# Interface mutations in an antibody Fv designed against a Cystobacterineae glutaredoxin

The target is a glutaredoxin from Cystobacterineae, a member of a family of small thiol-disulfide redox proteins.

Target sequence: MKPVKIYTTTYCGYCVRAKDLLTRKGVKYEELDVTGNDDMREKLVEMSGGQRTVPQIWIGDTHVGGYSDLARLETEGRLDPLLA

The modelled site spans the helix carrying Glu42 to Ser48, the following loop from Gly49 to Pro55, strand residues including Trp58 and His63, and the helical stretch from Tyr67 to Asp69.

Starting design: VH: QLQLQESGPGLVKPSETLTLTCTVSGGSISISNARLVWIRQPPGKGLEWIGHIWDSTLIYYNPSLKSRVTVSVDTSKNQFSLKLNSVAATDTALYYCARRDPKRGGRAREIWGQGTLVTVSS VL: QSALTQPASVSGSPGQSITISCTGTSSDPEKDYYVSWYQQHPGKAPELMIYKDSKRPSGVSDRFSGSKSGNTASLTISGLQAEDEADYYCSSGASGGRRVFGGGTKLTVL

Binder residues are marked HC (heavy chain) or LC (light chain), and unmarked residues belong to the target. Numbering is sequential along each chain. All structures are computed, and each mutation's effect is inferred from a model's assessment of the interface rather than measured. Each design is made from and compared with the current lead, initially the starting design.

## Serine in place of HC Arg35

Serine in place of HC Arg35, in CDR-H1, is predicted to destabilize the complex. The arginine forms a salt bridge with Glu46, which a short, neutral serine cannot reproduce. Losing that charge pair is the likely cause, although the mutant cannot be placed reliably on the target.

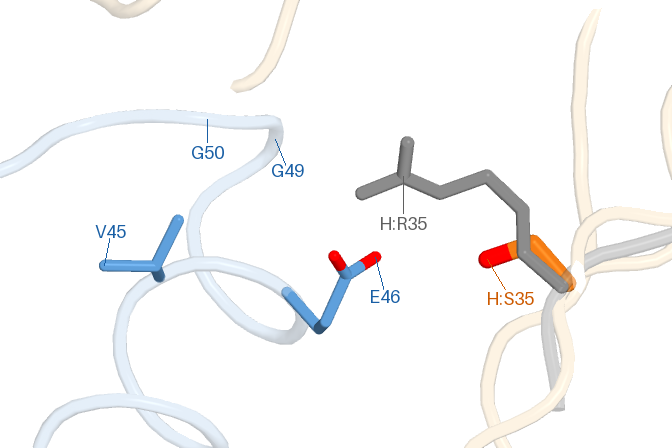
Serine (orange) in place of HC Arg35 (gray), with target Val45, Glu46, Gly49 and Gly50 in blue. These views use one predicted model apiece and draw its polar contacts as dashes; the description keeps to bonds found in a majority of the models.

## Lysine in place of LC Tyr34

With lysine in place of LC Tyr34, in CDR-L1, the complex is predicted to be destabilized. The tyrosine rests against Val45 and Arg52, and its backbone hydrogen-bonds to that of Gly50. The mutant's pose is uncertain, but lysine would remove the aromatic surface and could bring a positive charge near Arg52.

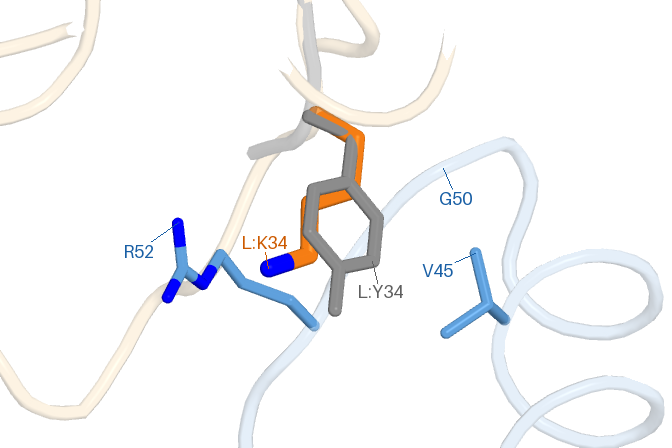
Lysine in place of LC Tyr34, overlaid on the earlier design's pose, with target Val45, Gly50 and Arg52.

## Leucine in place of HC Pro102

Leucine in place of HC Pro102, in CDR-H3, is predicted to stabilize the complex greatly, and this design becomes the current lead. Proline makes no consistent contact, whereas leucine lies against Glu42, Lys43 and Glu46. These charged residues have nonpolar stems, which plausibly offer a seat for a branched hydrocarbon.

Other changes may contribute: HC Tyr60 gains a hydrogen bond to Trp58 and contact with His63, and LC Asp28 gains a hydrogen bond to Ser68.

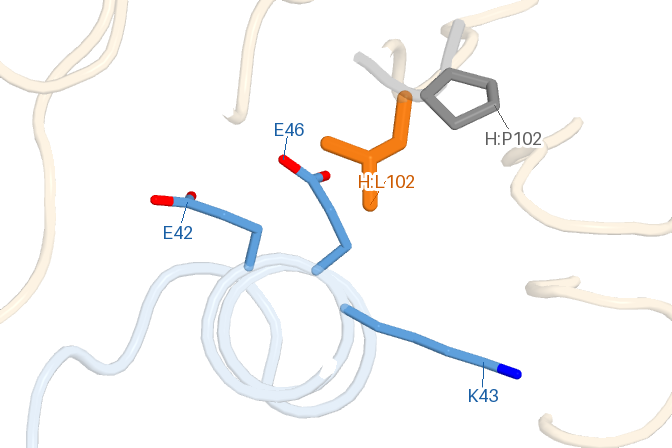
Leucine in place of HC Pro102, with target Glu42, Lys43 and Glu46.

## Isoleucine in place of HC Gly105

A large destabilization is predicted for isoleucine in place of HC Gly105. This CDR-H3 glycine has no lasting contact with the target and the mutant has no dependable pose, so contacts do not explain the result. The loop may need a backbone shape that a bulky, beta-branched residue cannot adopt.

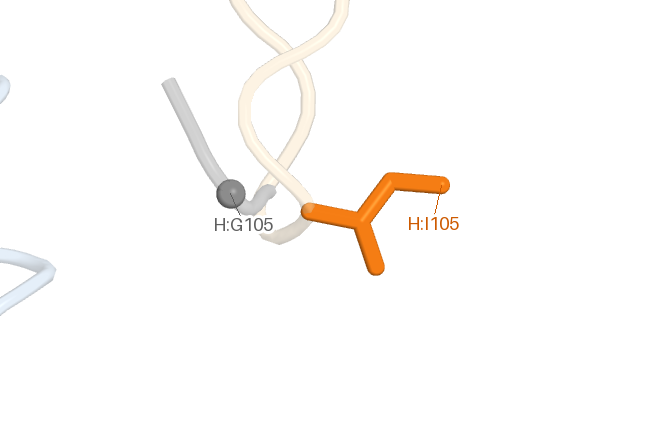
Isoleucine in place of HC Gly105, with no target residue close enough to be drawn.

## Isoleucine in place of HC Ala108

Isoleucine in place of HC Ala108, also in CDR-H3, leaves predicted stability about the same. The larger side chain reaches Glu46, whereas alanine makes no regular contact, but the backbone of LC Gly97 loses its hydrogen bond to His63. The two effects may cancel, and the current lead keeps alanine.

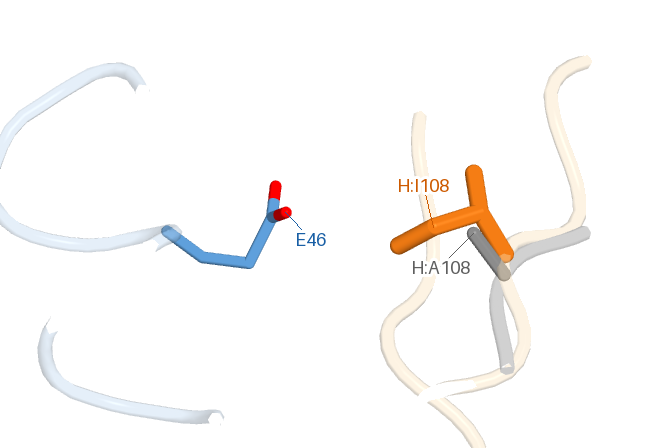
Isoleucine in place of HC Ala108, with target Glu46.

## Valine in place of LC Ser92

Valine in place of LC Ser92, in CDR-L3, is predicted to stabilize the complex and is carried forward. Serine has no persistent target contact and valine only grazes Gly49, so the benefit is probably indirect, perhaps through the shape of the loop.

New hydrogen bonds join the LC Ala94 backbone to Gln51, LC Ser95 to Asp69, and the LC Gly96 backbone to that of His63. In exchange, the LC Glu30 backbone loses its bonds to Gln51 and Thr53, and LC Tyr33 loses its bond to Gln51.

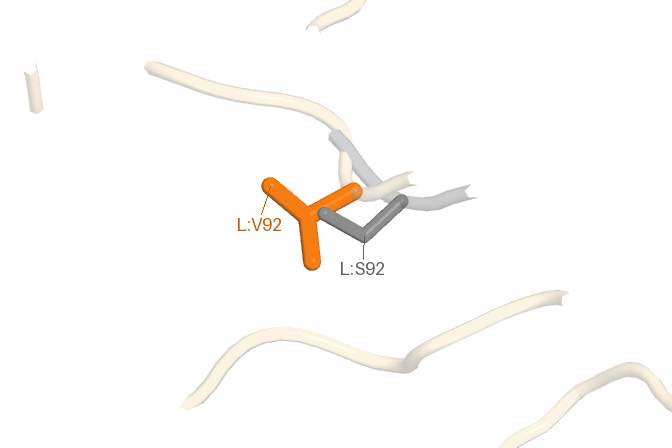
Valine in place of LC Ser92, with no target residue near enough to be shown.

## Glutamine in place of LC Tyr34

Glutamine in place of LC Tyr34 is predicted to destabilize the complex. It preserves the contacts with Val45, Gly50 and Arg52 and the backbone bond to Gly50. However, the hydrogen bond that tyrosine makes to Arg52 in the current lead disappears, as does a bond from the LC Gly96 backbone to His63. Together with the lysine result, this suggests that a flexible polar chain is a poor substitute for the phenol ring.

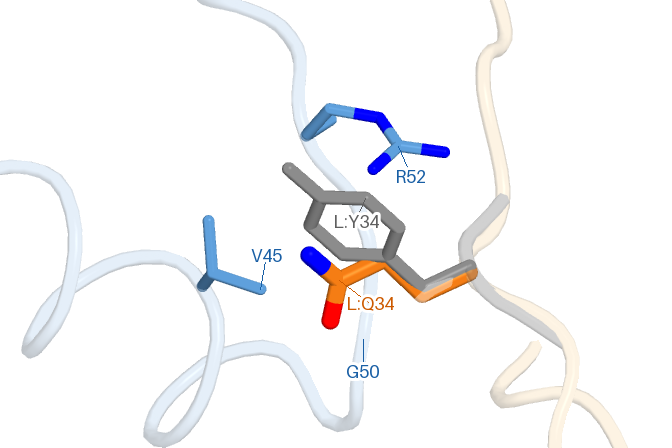
Glutamine in place of LC Tyr34, with target Val45, Gly50 and Arg52.

## Aspartate in place of LC Lys31

Putting aspartate in place of LC Lys31, in CDR-L1, is predicted to destabilize the complex. A salt bridge with Asp69 gives way to neighbouring negative charges, making repulsion a likely cause. The hydrogen bonds from LC Ser95 to Asp69 and from the LC Ala94 backbone to Gln51 are also lost, although LC Tyr33 regains its bond to Gln51.

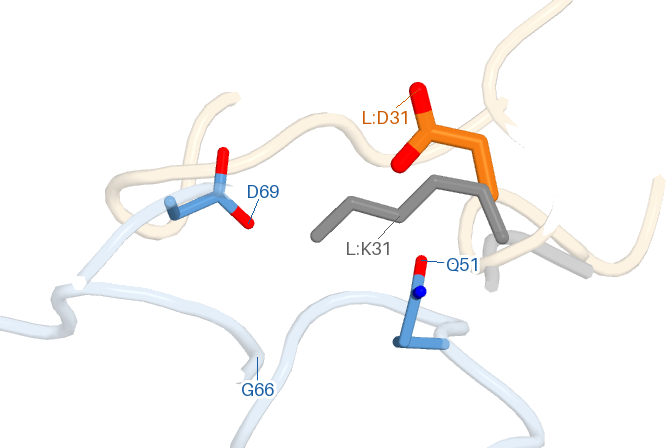
Aspartate in place of LC Lys31, with target Gln51, Gly66 and Asp69.

## Histidine in place of HC Arg100

Histidine in place of HC Arg100, in CDR-H3, is predicted to destabilize the complex severely. Arginine forms a salt bridge with Glu46, which the shorter, mostly neutral histidine scarcely reaches. As at HC Arg35, this glutamate appears to favor a long, positively charged partner.

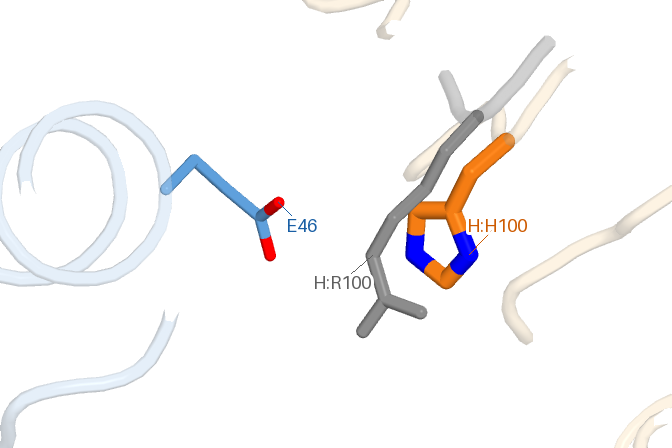
Histidine in place of HC Arg100, with target Glu46.

## Aspartate in place of HC Asn33

For aspartate in place of HC Asn33, in CDR-H1, the prediction is a strongly destabilized complex. Asparagine only brushes Lys43, and the mutant yields no trustworthy pose. An acid might be expected to suit a nearby lysine, so this contact does not explain the outcome. One possibility is that Glu42 and Glu46 make the wider surface unfavorable for another negative charge.

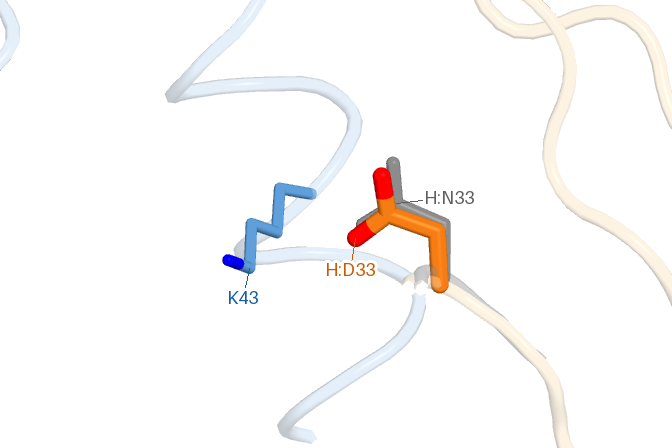
Aspartate in place of HC Asn33, with target Lys43.

## Aspartate in place of LC Glu30

Predicted stability is essentially unchanged with aspartate in place of LC Glu30, in CDR-L1, and the current lead retains glutamate. Both acids contact Tyr14 and hydrogen-bond to the Ser68 side chain and the backbones of Tyr67 and Ser68. This shared network probably explains the tolerance, since a carboxylate suits the exposed amide groups at the start of a helix.

Aspartate trades packing against Gly66 and Tyr67 for packing against Ser68, and its backbone bonds to Thr53. Nearby, LC Asp28 touches Ser68 without its former hydrogen bond, approaches the like-charged Asp69 and gains a salt bridge with Arg72.

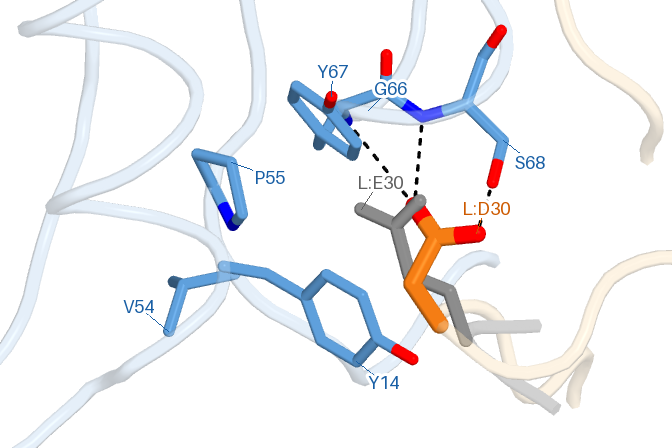
Aspartate in place of LC Glu30, with target Tyr14, Gly66, Tyr67 and Ser68 among the residues shown.

## Histidine in place of LC Asp28

Histidine in place of LC Asp28, in CDR-L1, is predicted to destabilize the complex sharply. The ring sits against Ser68 but does not reproduce aspartate's hydrogen bond to it. A compact, charged acceptor appears to suit this hydroxyl better than added bulk does.

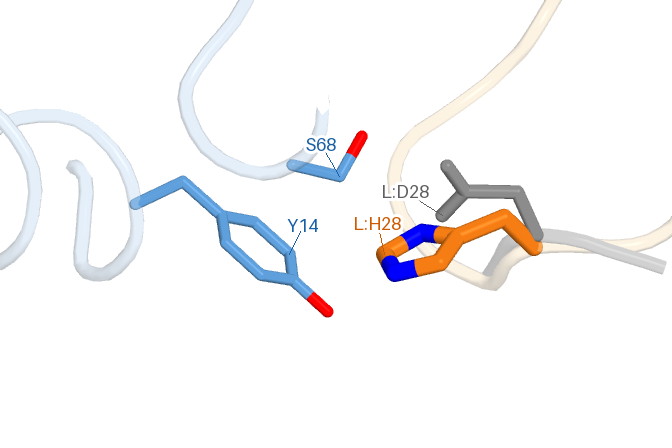
Histidine in place of LC Asp28, with target Tyr14 and Ser68.

## Phenylalanine in place of HC Tyr60

The design with phenylalanine in place of HC Tyr60, in CDR-H2, shows a large predicted destabilization. Tyrosine hydrogen-bonds to Trp58 and leans on His63. The mutation removes only the hydroxyl, which points to that hydrogen bond as important, although the mutant's pose is too uncertain to show which contacts survive.

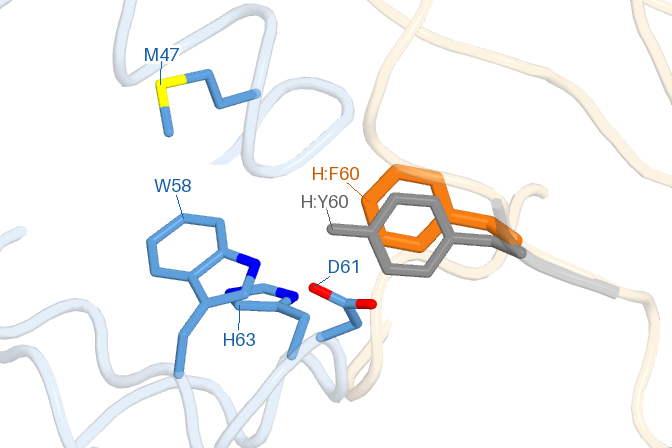
Phenylalanine in place of HC Tyr60, overlaid on the earlier design's pose, with target Met47, Trp58, Asp61 and His63.

## Asparagine in place of LC Gly97

Asparagine in place of LC Gly97, in CDR-L3, is predicted to stabilize the complex strongly, making this design the current lead. Glycine offers only a backbone hydrogen bond to His63. Asparagine keeps it, fits against Ser48 and His63, and adds hydrogen bonds to His63 and the Met47 backbone. Its amide can both donate and accept, which probably suits this polar gap between helix and strand.

Elsewhere, HC Tyr60 gains a bond to the Asp61 backbone, while backbone bonds from LC Ala94 to Gln51 and from LC Gly96 to His63 are lost.

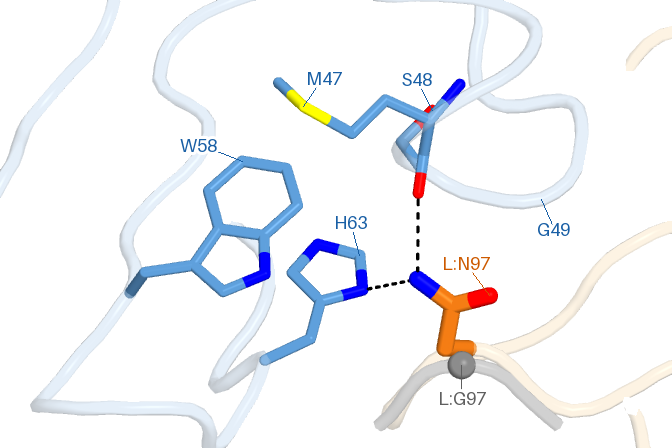
Asparagine in place of LC Gly97, with target Met47, Ser48, Gly49, Trp58 and His63.

## Leucine in place of LC Asn97

Leucine in place of LC Asn97 is predicted to destabilize the complex greatly. Although similar in size, leucine retains only the contact with Ser48, suggesting that the position depends on hydrogen bonding more than on filling space.

The effects spread: HC Arg35 loses its bond to the Glu46 backbone, HC Trp54 leaves Met47, HC Leu58 leaves Asp61, and LC Asp28 nears the like-charged Asp69. A new hydrogen bond from HC His52 to Glu46 and contact between LC Lys31 and Gln51 evidently do not compensate.

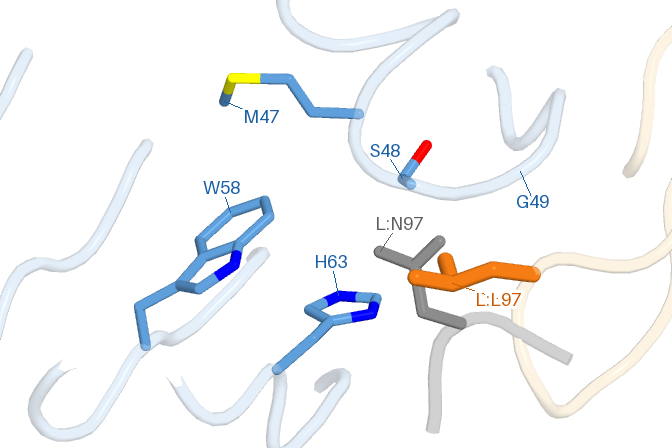
Leucine in place of LC Asn97, with target Met47, Ser48, Gly49, Trp58 and His63.

## Tryptophan in place of LC Arg99

With tryptophan in place of LC Arg99, in CDR-L3, the complex is predicted to be heavily destabilized. Arginine donates a hydrogen bond to the Gly49 backbone, whereas tryptophan finds no stable contact, perhaps because its rigid ring cannot follow the same path.

LC Tyr34 gains contact with Gly50 and the LC Ala94 backbone bonds to Gln51. The heavy chain, however, loses the HC Arg35 salt bridge with Glu46, the HC Trp54 contact with Lys43 and the HC Tyr60 bond to the Asp61 backbone.

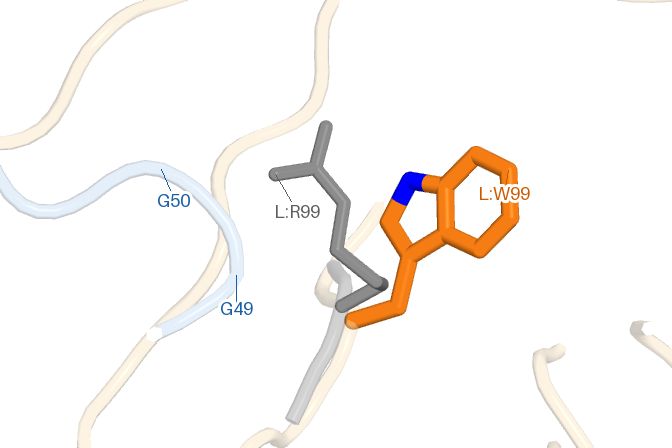
Tryptophan in place of LC Arg99, with target Gly49 and Gly50.

## Lysine in place of HC Arg35

Lysine in place of HC Arg35 is predicted to destabilize the complex. It keeps the hydrogen bond to the Glu46 backbone but loses the salt bridge. LC Asn97 also parts from Ser48, while the LC Asp32 backbone gains a bond to Gln51. Taken with the serine result, this suggests that charge alone is insufficient and that arginine's broad guanidinium group is needed to engage both parts of Glu46.

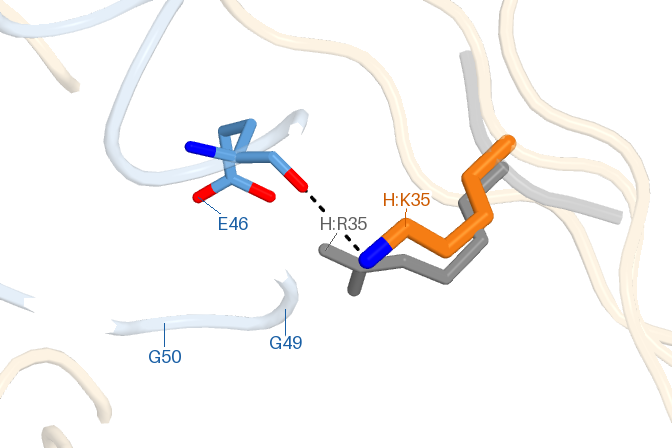
Lysine in place of HC Arg35, with target Glu46, Gly49 and Gly50.

## Glutamine in place of HC Asn33

A destabilized complex is predicted for glutamine in place of HC Asn33. The longer amide makes fuller contact with Lys43, and the LC Gly93 backbone gains a bond to Gln51. However, HC Trp54 and HC Leu102 lose their contacts with Lys43, and LC Asn97 loses its contact with Ser48. Glutamine may displace better partners, and the aspartate and glutamine results together suggest a preference for a residue that is both short and neutral.

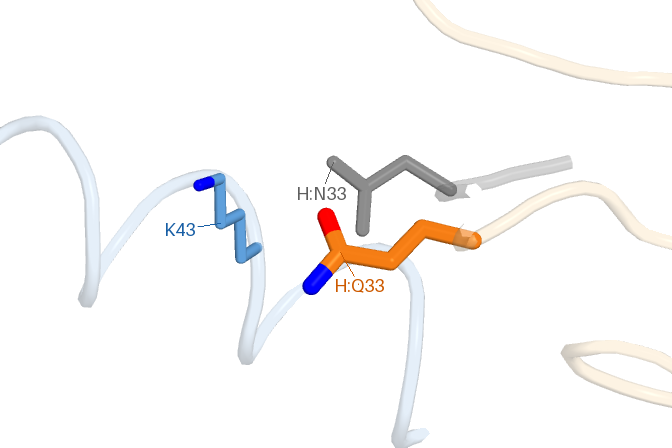
Glutamine in place of HC Asn33, with target Lys43.

## The final design and the target's preferences

The best design overall carries leucine in place of HC Pro102, valine in place of LC Ser92 and asparagine in place of LC Gly97. Its interface is modelled with confidence, and its complex is predicted to be far more stable than that of the starting design.

Final design: VH: QLQLQESGPGLVKPSETLTLTCTVSGGSISISNARLVWIRQPPGKGLEWIGHIWDSTLIYYNPSLKSRVTVSVDTSKNQFSLKLNSVAATDTALYYCARRDLKRGGRAREIWGQGTLVTVSS VL: QSALTQPASVSGSPGQSITISCTGTSSDPEKDYYVSWYQQHPGKAPELMIYKDSKRPSGVSDRFSGSKSGNTASLTISGLQAEDEADYYCSVGASGNRRVFGGGTKLTVL

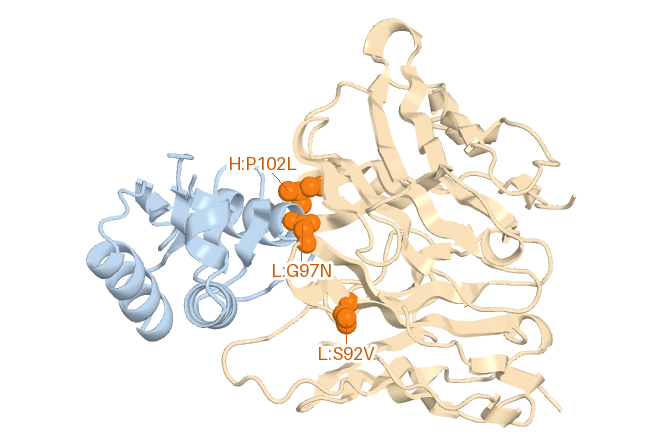
The whole final complex, with the target in pale blue, the binder in pale orange and the side chains that differ from the start as orange spheres.

At the Glu46 helix, the predictions favor salt bridges from HC Arg35 and HC Arg100, with nonpolar packing from HC Trp54 and HC Leu102. Toward Trp58 and His63, they favor well-placed hydrogen-bonding groups, namely the hydroxyl of HC Tyr60 and the amide of LC Asn97. Along the Gly49 to Arg52 loop, they favor the long donor of LC Arg99 and the phenol ring of LC Tyr34, with LC Val92 probably helping indirectly. Around Ser68 and Asp69, they favor LC Asp28, either acid at LC position 30 and the positive charge of LC Lys31.

The predictions argue against replacing these arginines, even with lysine at HC position 35, and against removing hydrogen-bonding groups or setting an acid opposite Asp69. They also disfavor a bulky isoleucine in place of HC Gly105 and a longer or acidic residue in place of HC Asn33. An added contact is not enough by itself to improve predicted stability and has to be weighed against what the rest of the interface gives up.